Engineer: The target is sulfurtransferase complex subunit TusC from Methylococcaceae.

Target sequence: MIKNFLFVMSQAPHDGAGVQETLDIILTTAAFDQSVSLLFLDDGVLQLHQRQQSEKVGLKDTAAIFQALQIYDVHEYFVESESLQHRGLKPGNLILPVQEVYRKDINALMRRFDRVISA

Starting minibinder: SAAEIQAYTNLYLRKLKPILKEMEEYAVETGDMDKGKELLVEKGAKAVDEVVALYPDPELRAELEDILRRLAKVFVYVVNLVEN

Here is the predicted structure of the unmutated complex.
Amino acid sequence: MIKNFLFVMSQAPHDGAGVQETLDIILTTAAFDQSVSLLFLDDGVLQLHQRQQSEKVGLKDTAAIFQALQIYDVHEYFVESESLQHRGLKPGNLILPVQEVYRKDINALMRRFDRVISA
Amino acid sequence: SAAEIQAYTNLYLRKLKPILKEMEEYAVETGDMDKGKELLVEKGAKAVDEVVALYPDPELRAELEDILRRLAKVFVYVVNLVEN
């Protein structure tokens, strides 16, 4: 049965290990024909910021996996507007084409999904 | 190249689909979900070896294997998410 998954990305990137594991889970879930959407909150929005050093070991793998999301039909990328504003980020500075969602609407967004996974 | 690594990663993920079906059929037929997951882990690990062996550049085989071993580690967790 196809389920609608929302993965909530709330943690800043570490040395790439935690973000890498979450992206592996996301891609594998989508490869098994599930609907996968992403929501970025709090420090999770920093995962979307373009990195200057793409050649460092581990970090370039994370960027490559984000670029692969469209191959697996992961197309919905939500971001909490307040999380961007608090960190001085603009949608034009991000590596994915996000849809901004106000904090007051986050609970309603989450209720649209069969599974909400905190990553 | 990064494009080649992605193509072989996609090949690995496509090999996992029939393994998942085999595990599901085994679990339904026997009622033994734990043994079904054990078979899935075993066959998933074998699929890593199969795909890595197809990669022509020996310098990048280690990188591909590292990626596929990470995916294999999350494989059972993802099956549990999908299956409830």
């Amino acid at each position: 049965m196809i389920k609608n998954f929302l993965f909530v990305m709330s943690q800043a990137p570490h040395d790439g290990a935690g973000v890498q594991e979450t992206l592996d889970i996301i891609l594998t879930t989508a490869a098994f024909d599930q609907s996968v959407s992403l929501l970025f909150l709090d420090d999770g929005v920093l995962q979307l910021h373009q990195r200057q050093q793409s050649e460092k070991v581990g970090l370039k793998d994370t960027a490559a996996i984000f670029q692969a999301l469209q191959i697996y039909d992961v197309h919905e990328y939500f971001v909490e507007s307040e999380s961007l504003q608090h960190r001085g980020l603009k949608p034009g500075n991000l590596i994915l084409p996000v849809q901004e969602v106000y904090r007051k609407d986050i609970n309603a967004l989450m209720r649209r999904f069969d599974r909400v996974i905190s990553a | 190249s990064a494009a080649e690594i992605q193509a072989y990663t996609n090949l690995y993920l496509r090999k996992l689909k029939p393994i998942l079906k085999e595990m599901e059929e085994y679990a339904v037929e026997t009622g033994d979900m734990d043994k079904g997951k054990e078979l899935l882990v075993e066959k998933g690990a074998k699929a890593v070896d199969e795909v890595v062996a197809l990669y022509p550049d020996p310098e990048l085989r280690a990188e591909l294997e590292d990626i596929l071993r990470r995916l294999a580690k999350v494989f059972v967790y993802v099956v549990n998410l999908v299956e409830n």

Analyst: Every structure and outcome here is computed, not measured.

Engineer: The first candidate makes the binder replacements Q6R, Y12D, L13E and E24Y. Q6 rests on target I71 and L13 on target A31 and Y72; the others have no steady partner.

Analyst: Together they are predicted to be very helpful, and this becomes the incumbent. The binder shifts: Y24 meets target F32, E13 grazes target I71, and K17 reaches target I71, Y72 and D73. R6 and D12 make no lasting contact. No single replacement can take the credit.

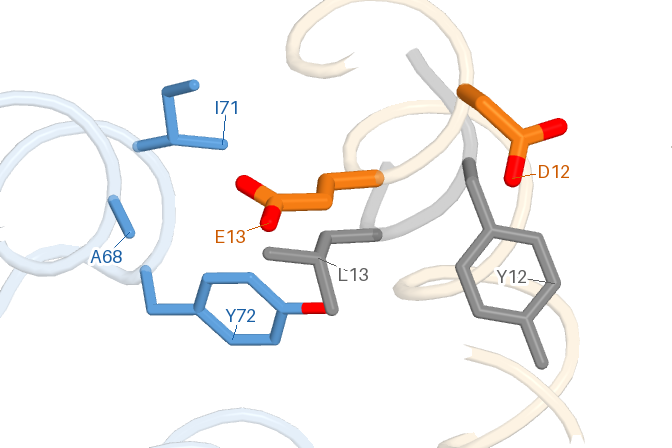
L13E and Y12D near target I71 and Y72, old binder overlaid on the new pose, with old side chains gray, new orange and target blue. Each close-up shows one of several predicted models, with close polar atoms joined by dashes; the description keeps to bonds found in a majority of the models.

Engineer: What about R6L, N10L, K73R and V82I? K73 pairs with target E21, and V82 contacts target K3, F5 and Q34.

Analyst: That set is predicted to be harmful. R73 switches to target D24, I82 adds target F32, and neither leucine engages. Binder K17 loses its bonds to target I71 and D73, which may contribute.

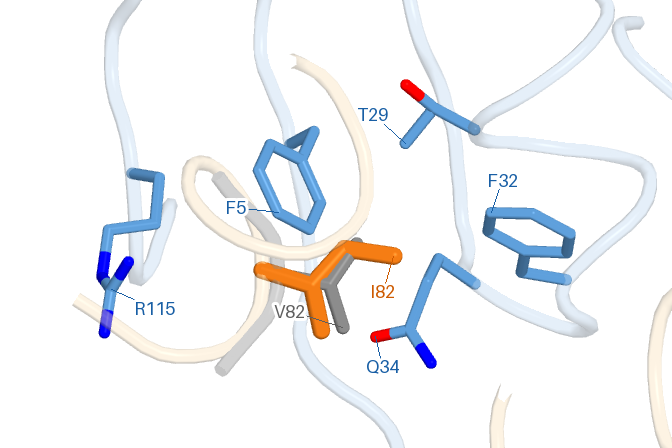
V82I beside target F5, F32 and Q34.

Engineer: And R6Q, E13D, V78H and L81W? V78 sits against target I25, T28, T29 and F32, and L81 against target F7 and I117.

Analyst: They are predicted to be severely harmful, and no reliable pose emerges. Histidine and tryptophan may fit this largely nonpolar surface poorly, though neither is tested alone.

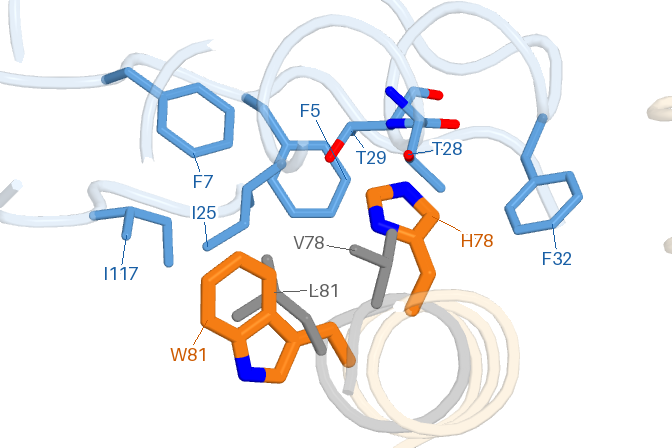
L81W and V78H with target F7, I25, F32 and I117.

Engineer: Binder K21 forms a salt bridge with target D33. What does K21E do?

Analyst: It is predicted to be harmful. Glutamate puts a negative charge beside that aspartate, probably turning attraction into repulsion.

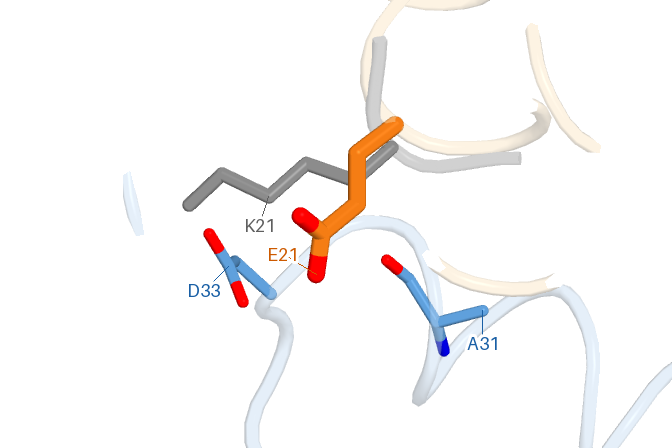
K21E near target A31 and D33.

Engineer: R70L replaces an arginine that lies against target Q20 and pairs with target D24.

Analyst: This is predicted to be very harmful. Leucine only brushes D24, and the lost salt bridge is the likely cost.

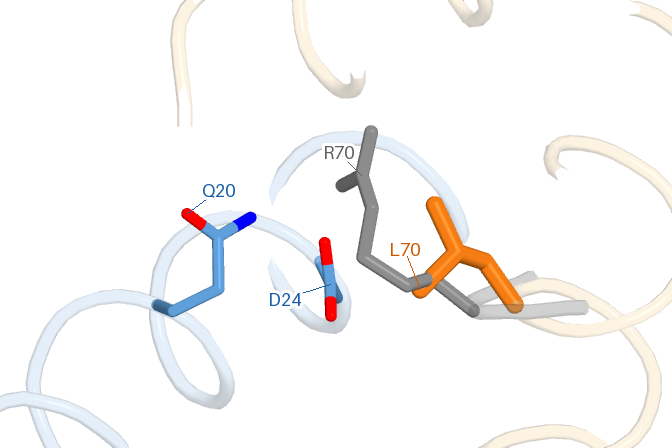
R70L beside target Q20 and D24.

Engineer: How about R70H, L81I, V82L and N84Q? Besides its packing, L81 has a backbone hydrogen bond with target R115, which N84 grazes.

Analyst: The combination is predicted to be strongly harmful. In a shifted pose, H70 hydrogen-bonds to target D24, I81 moves to target F5, L82 adds target F32, and Q84 bonds to target R115. These may not repay the lost R70 salt bridge and L81 packing.

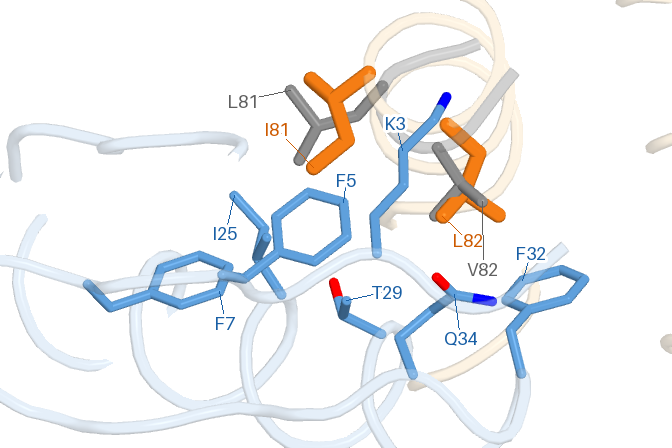
V82L and L81I among target F5, F7 and F32.

Engineer: Binder L20 lies on target A31 and F32. What happens with L20H?

Analyst: It is predicted to be very harmful. Histidine keeps both neighbors, so the contacts don't explain it; perhaps a polar ring suits this nonpolar patch poorly.

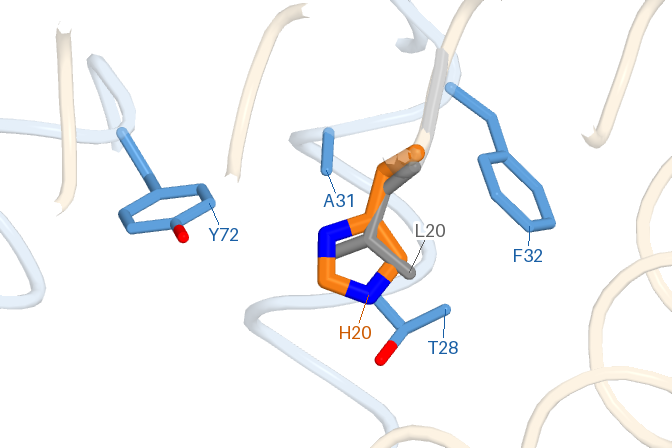
L20H against target A31 and F32.

Engineer: And E13V, where the glutamate just reaches target I71?

Analyst: That is predicted to be harmless, and the incumbent stays. Valine finds no steady partner, but there was apparently little to lose.

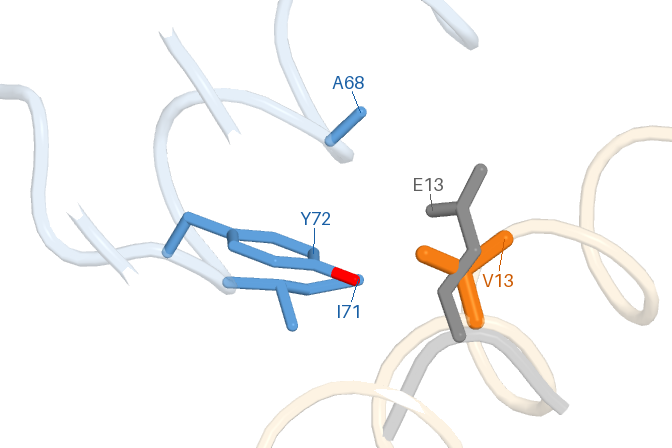
E13V near target I71 and Y72.

Engineer: Take V82I alone, at the valine contacting target K3, F5 and Q34.

Analyst: By itself it is predicted to be harmful. Isoleucine keeps those contacts and adds target F32, while binder K17 leaves target Y72. The extra bulk may disturb how the binder sits.

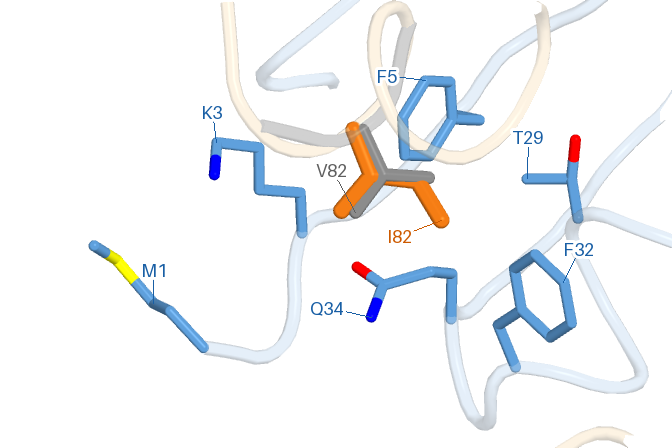
V82I among target K3, F5, F32 and Q34.

Engineer: Next are N10Y, Y24K, F75R and V82L. Both Y24 and F75 lean on target F32.

Analyst: These are predicted to be severely harmful, leaving no dependable pose. Swapping two aromatic rings for charges around an exposed phenylalanine is a plausible cause.

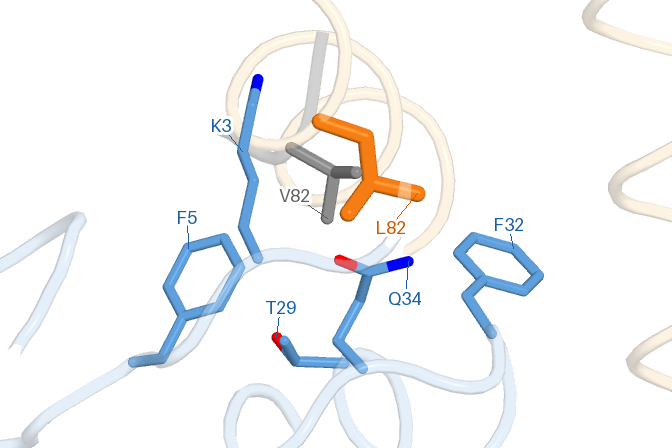
V82L with target K3, F5 and Q34.

Engineer: What if E13I replaces that glutamate at the edge of target I71?

Analyst: It is predicted to be harmful. Isoleucine engages target A31 and Y72, but the binder moves and its K17 loses target I71, Y72 and D73. The new contacts seem to displace better ones.

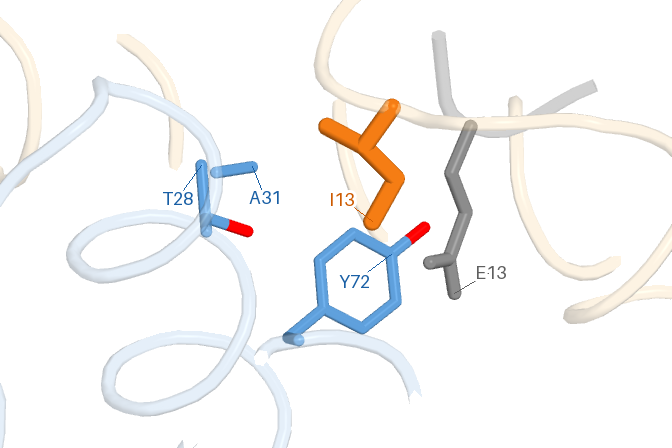
E13I near target A31 and Y72, old binder overlaid on the new pose.

Engineer: Consider R6K, R70K, F75M and L81F. R6 is free, while the others contact target D24, F32 and F7, respectively.

Analyst: Although chemically conservative, the set is predicted to be very harmful. The binder cannot be placed with confidence, suggesting that side-chain shape matters as well as chemical class.

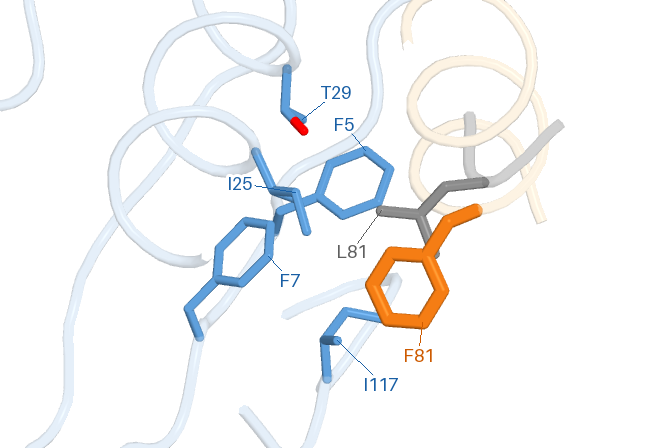
L81F near target F5, F7 and I117, candidate overlaid on the earlier pose.

Engineer: Binder L71 lightly touches target D24, T28 and Y72. How does L71I fare?

Analyst: The replacement is predicted to be harmful. Isoleucine grazes only T28, and binder K17 loses its bonds to target I71 and D73. Branching nearer the backbone may fit less well.

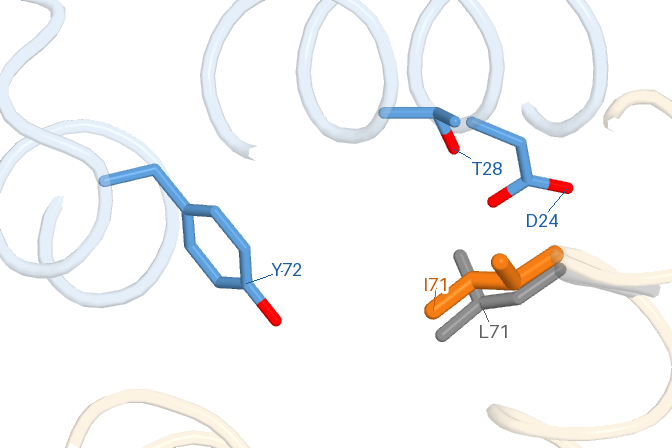
L71I beside target D24, T28 and Y72.

Engineer: And L20F, K21R, Y77W and V79A? L20 and V79 touch target F32, K21 target D33, and Y77 target I25.

Analyst: They are predicted to be strongly harmful. F20 adds target T28, and R21 and W77 keep their partners, but A79 scarcely reaches F32. Binder K17 and L81 lose backbone hydrogen bonds. Crowding and lost packing could both contribute.

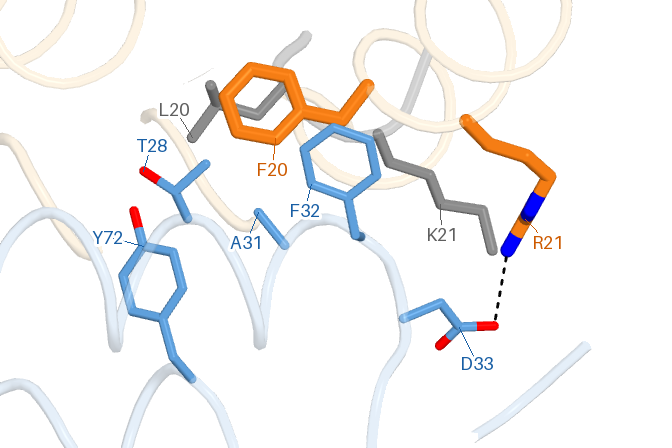
L20F and K21R near target A31, F32 and D33.

Engineer: What about L71R, at the leucine loosely touching target D24, T28 and Y72?

Analyst: It is predicted to be helpful, and this candidate becomes the incumbent. Arginine forms a salt bridge with target D24, lies along target L27 and hydrogen-bonds to target Y72. Its long chain and charged tip probably reach polar partners that leucine and isoleucine cannot satisfy. Binder E13 also gains a hydrogen bond to Y72.

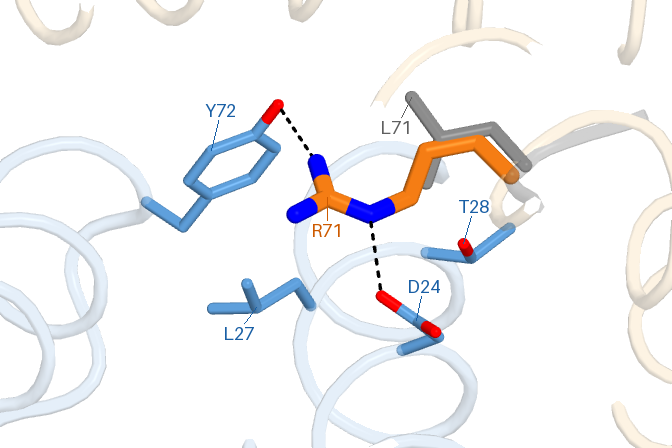
L71R among target D24, L27 and Y72.

Engineer: Now L20M, E63I, K73Y and V78T. L20 rests on target A31, E63 and K73 skim target K60 and E21, and V78 contacts target I25, T28, T29 and F32.

Analyst: The set is predicted to be harmless, but is not carried forward. M20 adds target T28, T78 loses only target I25, I63 is free and Y73 stays marginal. Methionine's flexibility and threonine's valine-like shape may preserve the fit.

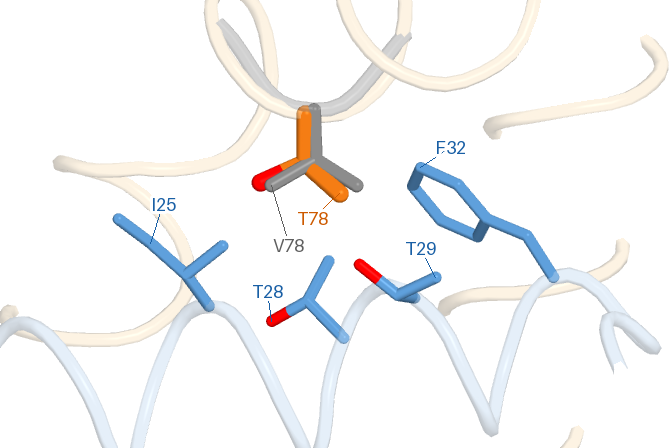
V78T with target I25, T28, T29 and F32.

Engineer: In the incumbent, N10 hydrogen-bonds to target Q67 and touches target I71. What does N10L do?

Analyst: It is predicted to be harmless, leaving the incumbent in place. Leucine lies against target Q67, A68 and I71, perhaps offsetting the lost bond with packing.

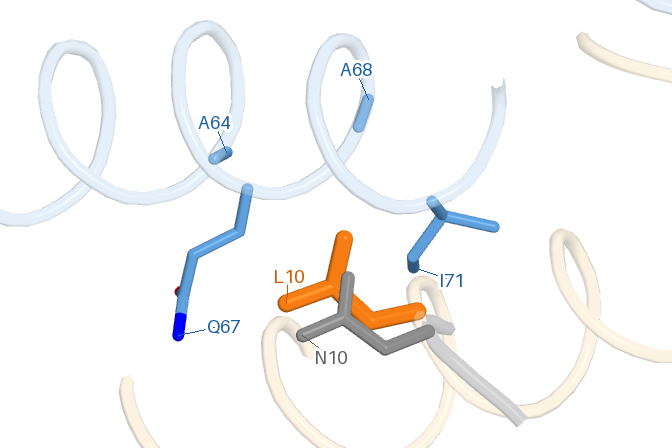
N10L beside target Q67, A68 and I71.

Engineer: And L16N, whose leucine only brushes target Y72?

Analyst: That is predicted to be very harmful. Asparagine has no steady target contact, and binder L81 loses its bond to target R115. The contacts hardly explain so large an effect; leucine may support the binder's own fold.

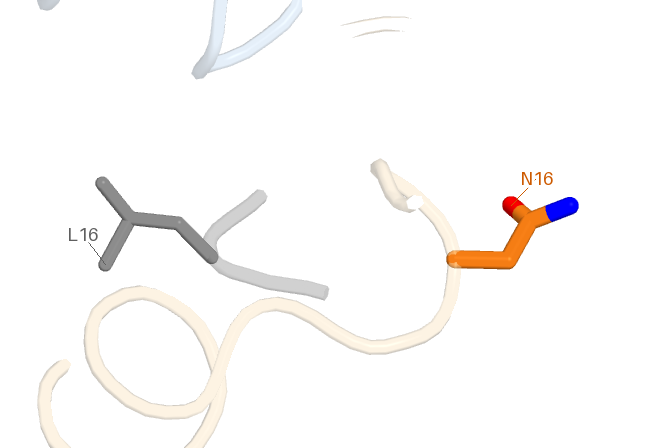
L16N, old binder overlaid on the new pose, with no target residue close enough to draw.

Engineer: Which design is best overall?

Analyst: The incumbent carrying Q6R, Y12D, L13E, E24Y and L71R, which is predicted to be far better than the start.

Its sequence: SAAEIRAYTNLDERKLKPILKEMYEYAVETGDMDKGKELLVEKGAKAVDEVVALYPDPELRAELEDILRRRAKVFVYVVNLVEN

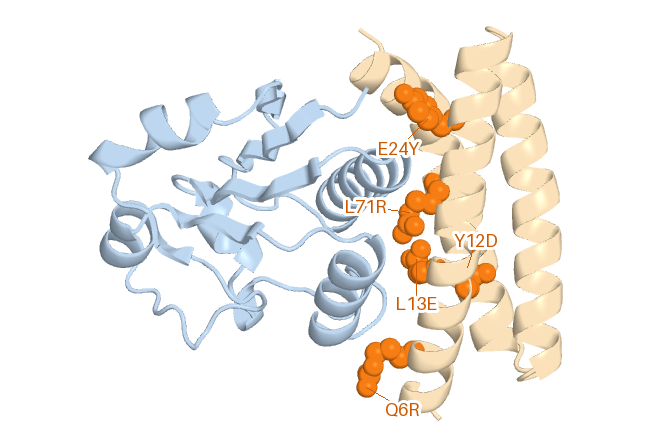
The final complex, target pale blue and binder pale orange, with side chains changed from the start as orange spheres.

Engineer: What does this target want from a binder?

Analyst: The predictions favor nonpolar packing bordered by matched charges. Binder Y24, F75, V78 and V79 surround target F32, while binder V74 and Y77 cover target I25. Binder L81 fits target F5, F7 and I117, and valine is preferred over isoleucine at binder position 82. Binder position 20 favors leucine, with methionine tolerated in combination.

For charge, they favor binder arginines at 70 and 71 facing target D24, and lysines at 17 and 21 facing target D73 and D33. They disfavor removing or reversing the charge at 70 or 21, and polar replacements for binder L16 or L20. Extra contacts that come at the expense of binder K17's network also tend to accompany poorer predictions.